Biochemist: How does the starting antibody Fv sit on its target, a YCII-related domain-containing protein from Cystobacterineae?

Target: MPSSLFFARLVPNRPDFPLSMTADEQATMRAHGEFLQGQFAAGTLVVAGPVLDPAGVFGMAVFEAESLDEVHRLLERDPARAVGRYEVASMGPSIVRPARPAGS

Starting design: VH: EVQLVQSGAEVKKPGESLKISCKGSGYTNTIIGDGWVRQMPGKGLEWMGIIFSLSSDIRYSPSFQGQVTISADKSITTAYLQWSSLKASDTAMYYCARLELKDKYNPLHWGQGTLVTVSS VL: DIVMTQTPLSSPVTLGQPASISCRSSQSLESFWIHTSLYWLQQRPGQPPRLLIYEVSNRASGVPDRFSGSGAGTDFTLKISRVEAEDVGVYYCMQGYTTPYTFGGGTKVEIK

Here is the predicted structure of the unmutated complex.
Amino acid sequence: MPSSLFFARLVPNRPDFPLSMTADEQATMRAHGEFLQGQFAAGTLVVAGPVLDPAGVFGMAVFEAESLDEVHRLLERDPARAVGRYEVASMGPSIVRPARPAGS
Amino acid sequence: EVQLVQSGAEVKKPGESLKISCKGSGYTNTIIGDGWVRQMPGKGLEWMGIIFSLSSDIRYSPSFQGQVTISADKSITTAYLQWSSLKASDTAMYYCARLELKDKYNPLHWGQGTLVTVSS
Amino acid sequence: DIVMTQTPLSSPVTLGQPASISCRSSQSLESFWIHTSLYWLQQRPGQPPRLLIYEVSNRASGVPDRFSGSGAGTDFTLKISRVEAEDVGVYYCMQGYTTPYTFGGGTKVEIK
Repeated sequence: MPSSLFFARLVPNRPDFPLSMTADEQATMRAHGEFLQGQFAAGTLVVAGPVLDPAGVFGMAVFEAESLDEVHRLLERDPARAVGRYEVASMGPSIVRPARPAGS
Repeated sequence: EVQLVQSGAEVKKPGESLKISCKGSGYTNTIIGDGWVRQMPGKGLEWMGIIFSLSSDIRYSPSFQGQVTISADKSITTAYLQWSSLKASDTAMYYCARLELKDKYNPLHWGQGTLVTVSS
Repeated sequence: DIVMTQTPLSSPVTLGQPASISCRSSQSLESFWIHTSLYWLQQRPGQPPRLLIYEVSNRASGVPDRFSGSGAGTDFTLKISRVEAEDVGVYYCMQGYTTPYTFGGGTKVEIK
């Protein structure tokens, strides 16, 4: 089966979370960053970052996987589950720019 | 330009209550939270706590937990700092500090200060 | 709590000469997702604090270009390229990422 794209939204447990983090929450978010960097290096993460919505900041990510279930299983390992919840959906046909050539 | 205007100077006796205010006006970005800062005479700045706008969550620094109450009235863009029973050691300058979201940055705006003098 | 340590405590400077103020945090202020919330404030004698620099290196509106901020991790620096008489005052660093937020102890800049 060809791989598909999946949109994931990480909704923090409170809307001002990124600017109200405790030290323990800051450590959790560092571990979350390391998790996502690992997925980026493995080729399963296409893009991720905070969305600075005035109604409340949330995280977004796009994953490449064979199924929605695969994405759900992957996200079970994300430390950010301690500070928010994921909402995940399949994407329709998409336009994605090619990866930039390394060092060429 | 955001302006933060604080209520006027106060002279109080030990045991009295007090509520001071900080009101915002002008162009505003999304307000993240309103904080309060103490400066004792001749001393540096001490962060007391902050009330976050969207959640109404309040985070006090440990030495101020239980000593003051921070609150806000969003309908008039005003934050408050309150004592139920003032002590002479509460004599200080009190500043409000407003944390905003502007694009991807978080500028911090300061009020002019409210001098609180507590003496018998 | 994150401890912010400033050096020097006092910086007497000849008019027109540079000044450099260091701020060191007890923990890294690096965030994977958000700009480092490290602020520099100026407090002139008898005045409220004024924002100079936000997110390490961004000058606030109306702040002259002789002020610059730099740093990463736990080490941050505020530089004044040519100190002017109006720059006399106390300078504070502040971290705004982990509650409770905390200030450095301050650095007094004065003309000698």

Structural biologist: All structures and binding effects here are computed predictions, not measurements. Numbering runs sequentially along each chain. Heavy CDR-H2 lies against the target loop carrying P15, D16, L19 and S20, while light F32 and W33 meet the target helix around G33.

Biochemist: Tighter or looser binding after light F32S/W33F?

Structural biologist: Far looser, by prediction. Light F32 touches target G33, and W33 spans target M29, H32, L36, G49 and P50. Losing aromatic surface may be responsible, but this candidate cannot be placed reliably.

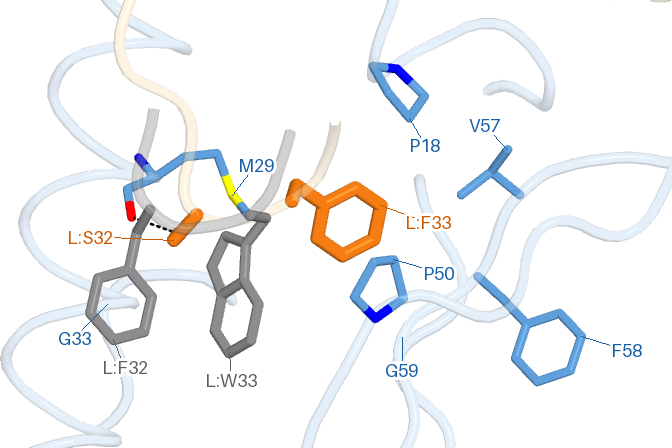
Light F32S/W33F near target M29, G33 and P50, with old side chains gray, new ones orange and target residues blue. Throughout, dashed lines are the polar contacts of just the one model drawn; the text follows the consensus of the predictions, so the two can differ.

Biochemist: Does the antibody bind better with heavy N106V?

Structural biologist: No, it is predicted to bind about the same. Asparagine and valine both rest against target L19, so extra hydrophobicity seems to add little.

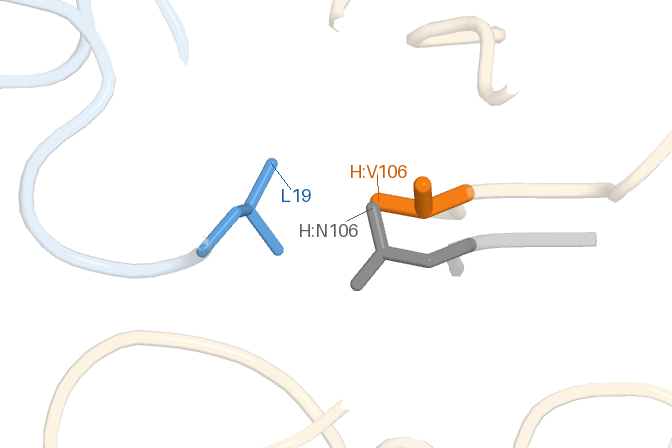
Heavy N106V beside target L19.

Biochemist: True or false: light F32E/T98A strengthens binding.

Structural biologist: False; predicted binding gets weaker. A charge replaces the ring beside target G33, and the side chain meeting target T22 shrinks. The new pose is too uncertain to show which matters.

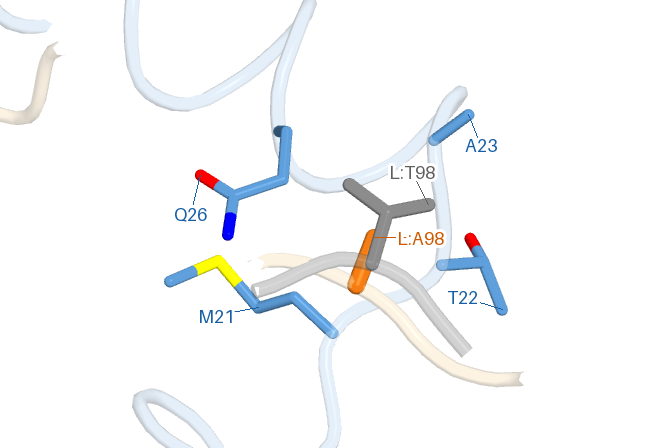
Light T98A near target T22, A23 and Q26.

Biochemist: Would heavy I32S be a gain or a loss?

Structural biologist: A large predicted gain, and the new running best. In CDR-H1, isoleucine leans on target L19, whereas serine only grazes D16 and L19. Heavy N106 loses target L19, but heavy I31 now reaches L19, G56 and V57. The smaller residue may let its neighbour settle in.

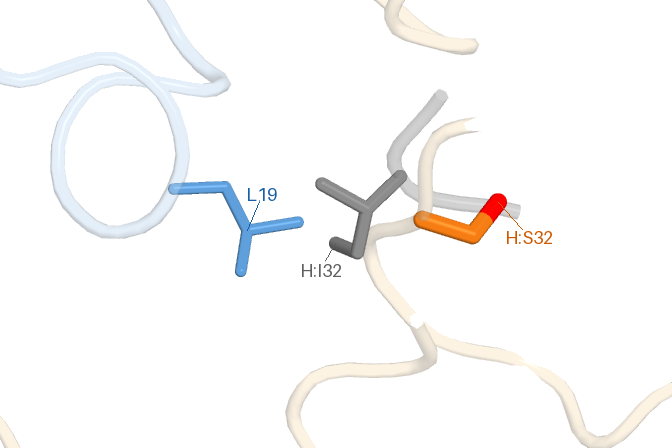
Heavy I32S beside target L19.

Biochemist: What is expected of heavy F52V relative to the running best?

Structural biologist: Likely improved binding, so it carries forward. Valine keeps target D16 and L19 but gives up S20. Heavy D57 gains a salt bridge to target R14 and a hydrogen bond to S20, although hydrogen bonds from heavy R59 and light S31 disappear. Perhaps the ring crowds this loop.

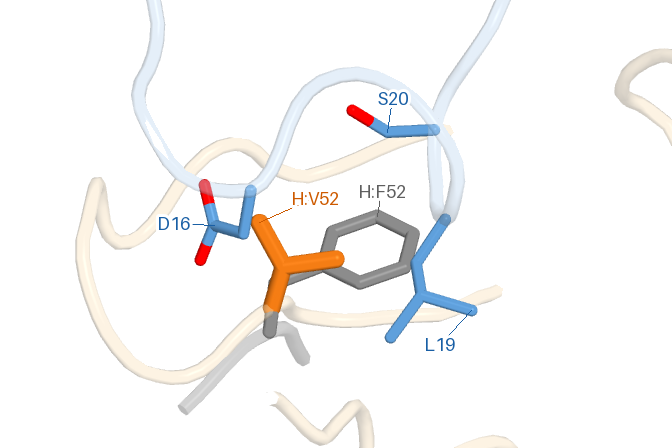
Heavy F52V among target D16, L19 and S20.

Biochemist: Any binding benefit from heavy D57I/light T98V?

Structural biologist: None; it's a predicted liability. Isoleucine still touches target R14 but forms neither the salt bridge nor the S20 hydrogen bond. Valine keeps target T22 and A23 and adds Q26. The lost polar pairing is a plausible cause, though neither swap is isolated.

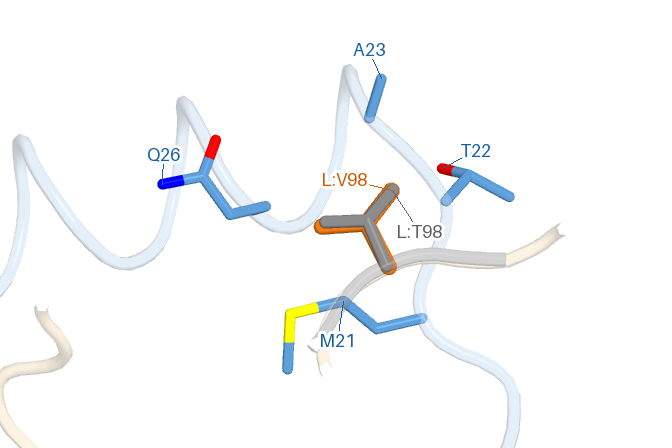
Light T98V near target T22, A23 and Q26.

Biochemist: Tighter or looser after heavy S55Y/light F32T?

Structural biologist: Much looser in the prediction. Heavy S55 hydrogen-bonds to target D16, and light F32 now lines target R30, G33, E34 and Q37. Tyrosine may be too bulky and threonine too small, but there is no trustworthy pose to check.

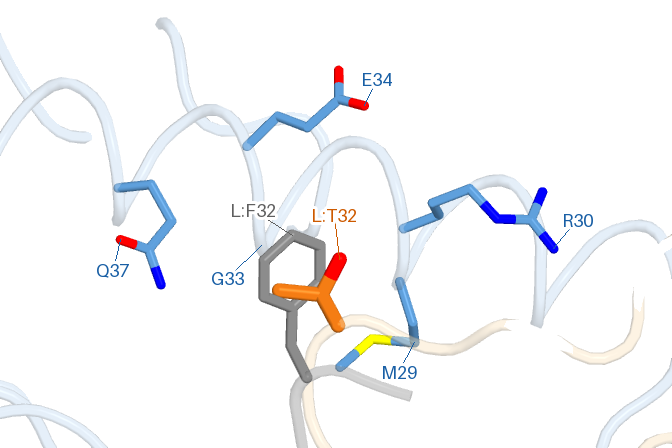
Light F32T near target R30, G33, E34 and Q37.

Biochemist: Is binding better with heavy T30S?

Structural biologist: No, about the same as modelled. Either residue only brushes target P54, so the methyl group seems dispensable. The running best stands.

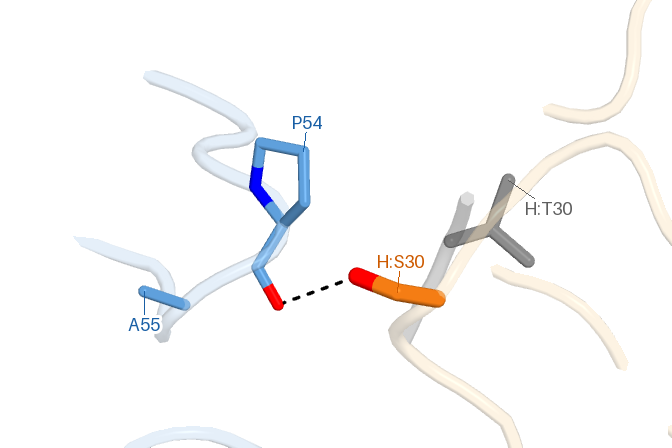
Heavy T30S near target P54 and A55.

Biochemist: True or false: heavy R59S strengthens binding.

Structural biologist: False; it is expected to weaken. Arginine touches target S20 while sitting near the similarly charged R14. Serine has no lasting contact, and hydrogen bonds from heavy S53 to target D16 and heavy D57 to target S20 vanish, though light T98 gains others. Arginine may support its neighbours despite the repulsion.

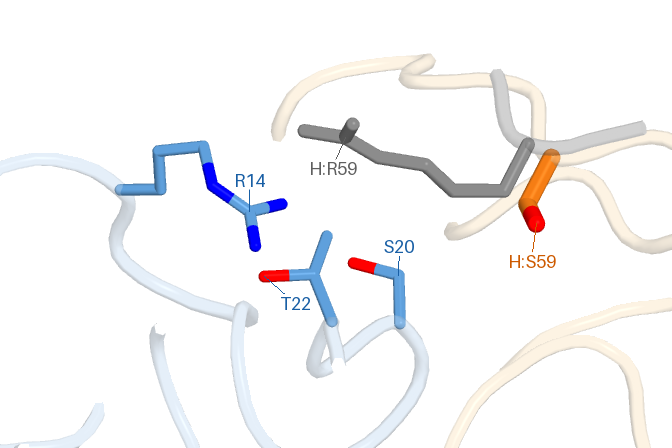
Heavy R59S near target R14, S20 and T22.

Biochemist: Would heavy S53P be a gain or a loss?

Structural biologist: A large predicted loss. The serine's backbone hydrogen-bonds to target D16, which proline merely skims, and heavy L54 loses target A55. Proline lacks an amide hydrogen and constrains the loop, and both could contribute.

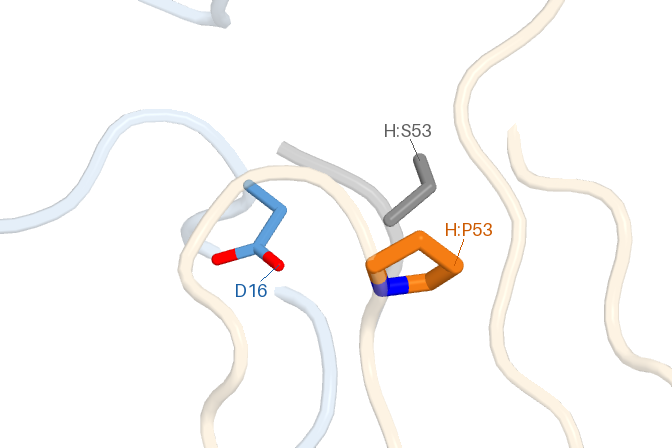
Heavy S53P beside target D16.

Biochemist: How should heavy I50L/light T99R compare with the running best?

Structural biologist: Binding is likely to be severely impaired. Heavy position 50 hardly reaches target L19 either way. Arginine keeps the backbone pairing with target M21 but trades threonine's side-chain bond to M21 for one to S20, and brings positive charge near R14. Repulsion may contribute, though the swaps' shares are unclear.

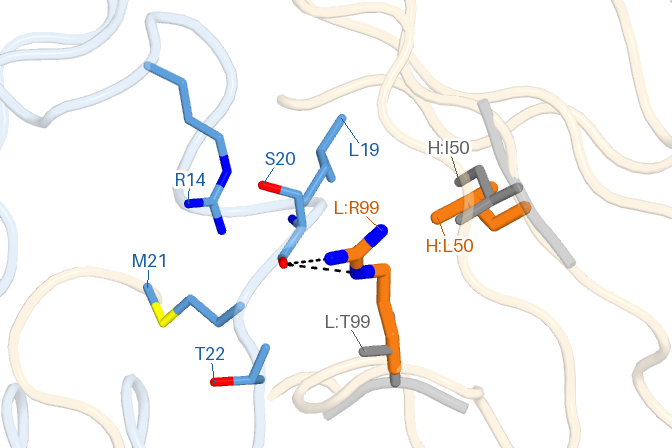
Heavy I50L/light T99R near target R14, L19, S20 and M21.

Biochemist: Any benefit from light Y101F?

Structural biologist: No predicted benefit or harm, so tyrosine stays. Removing the hydroxyl removes a hydrogen bond to the target L19 backbone, which apparently contributes little.

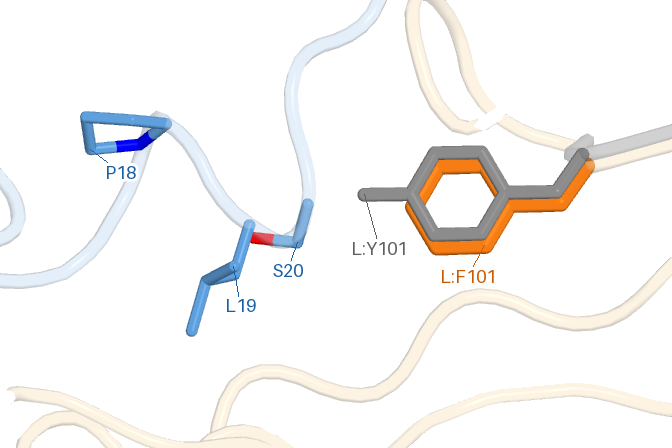
Light Y101F near target P18, L19 and S20.

Biochemist: Tighter or looser after heavy D57T/light Y101D?

Structural biologist: Looser, as computed. Neither replacement holds a stable contact, so their links to target R14, S20 and L19 go. Since light Y101F tolerates losing its hydrogen bond, I suspect the missing heavy D57 interactions, the lost ring or the new light-chain charge.

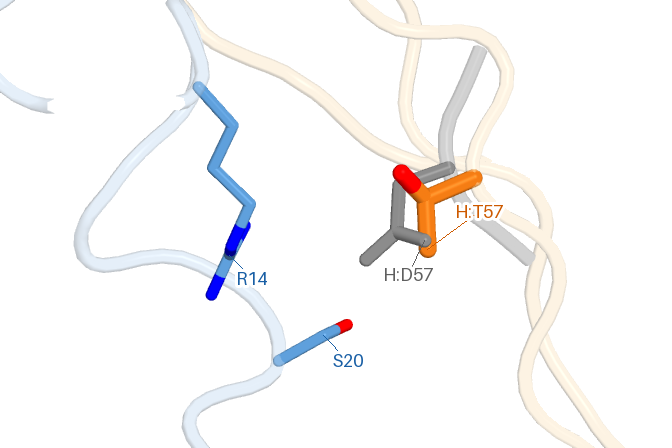
Heavy D57T near target R14 and S20.

Biochemist: Does the antibody bind better with light W33L?

Structural biologist: No, worse by prediction. Tryptophan hydrogen-bonds to the target M29 backbone and covers M29, H32, G33, L36, G49 and P50. Leucine reaches only target A48, probably missing both the indole's breadth and its hydrogen-bond donor.

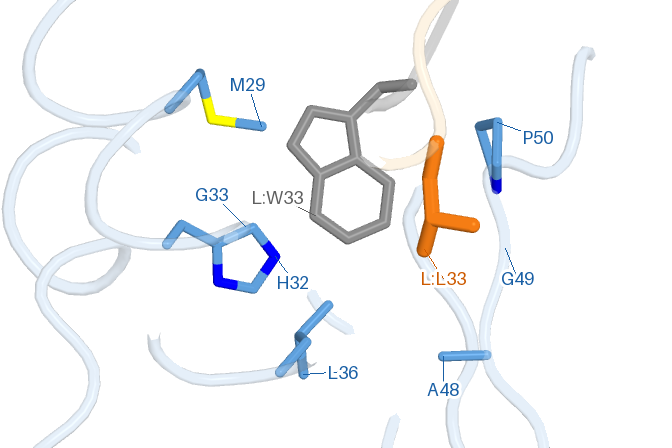
Light W33L among target M29, H32, L36, A48 and P50.

Biochemist: True or false: heavy I50L/S53G strengthens binding.

Structural biologist: False; modelled binding weakens. Heavy position 50 stays at the fringe of target L19, while glycine loses the backbone bond to target D16. Added flexibility could explain that, but heavy I50L may share the blame.

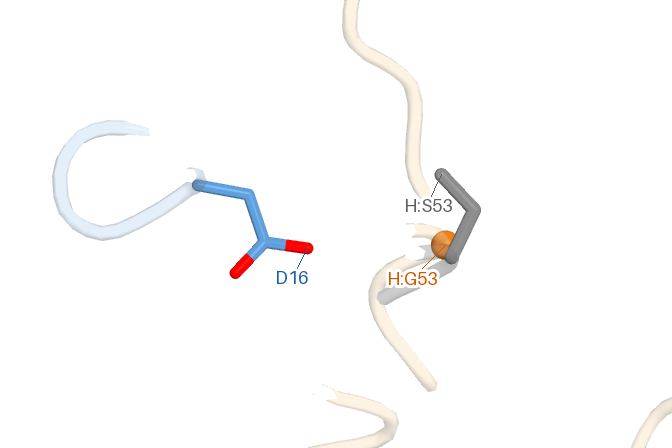
Heavy S53G beside target D16.

Biochemist: Would heavy N106T/light G96A be a gain or a loss?

Structural biologist: A predicted gain, and both carry forward. Neither original CDR3 residue has a persistent target contact in the running best. Threonine just grazes target L19, alanine adds no contact, and heavy N29 and L101 lose some packing. The contacts don't explain this improvement.

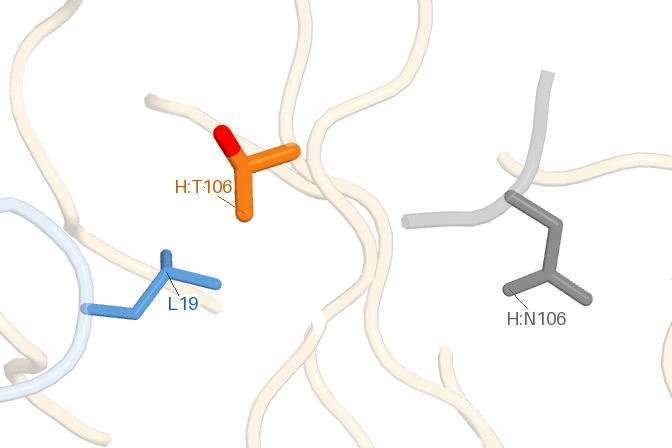
Heavy N106T beside target L19, with the old binder laid onto the new pose.

Biochemist: Which candidate is best overall?

Structural biologist: The one combining heavy I32S/F52V/N106T with light G96A. It is predicted to bind far better than the start, with a confidently modelled interface.

Its sequence: VH: EVQLVQSGAEVKKPGESLKISCKGSGYTNTISGDGWVRQMPGKGLEWMGIIVSLSSDIRYSPSFQGQVTISADKSITTAYLQWSSLKASDTAMYYCARLELKDKYTPLHWGQGTLVTVSS VL: DIVMTQTPLSSPVTLGQPASISCRSSQSLESFWIHTSLYWLQQRPGQPPRLLIYEVSNRASGVPDRFSGSGAGTDFTLKISRVEAEDVGVYYCMQAYTTPYTFGGGTKVEIK

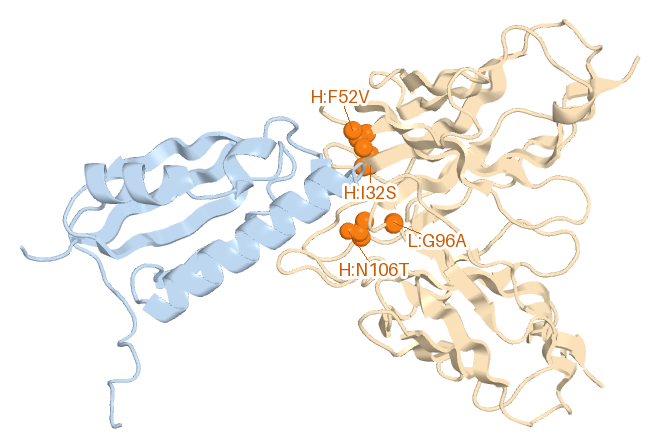
The whole final complex, target pale blue and binder pale orange, with side chains that differ from the start as orange spheres.

Biochemist: What does this target want from a binder?

Structural biologist: Around target L19, the predictions favor modest side chains: serine at heavy 32 and valine at heavy 52, with heavy I31 supplying hydrophobic contact. They favor heavy S53, L54 and S55 offering backbone hydrogen bonds to target D16, a long arginine at heavy 59, and a broad tryptophan at light 33 against the helix.

They also support keeping acidic heavy D57 by target R14, aromatic light F32 on the helix and light T99's hydroxyl at target M21, though that evidence comes from paired swaps. Heavy T30's methyl and light Y101's hydroxyl look optional. The predictions argue against proline at heavy 53 and shrinking light W33, and more tentatively against bulk at heavy 55 or added positive charge near target R14.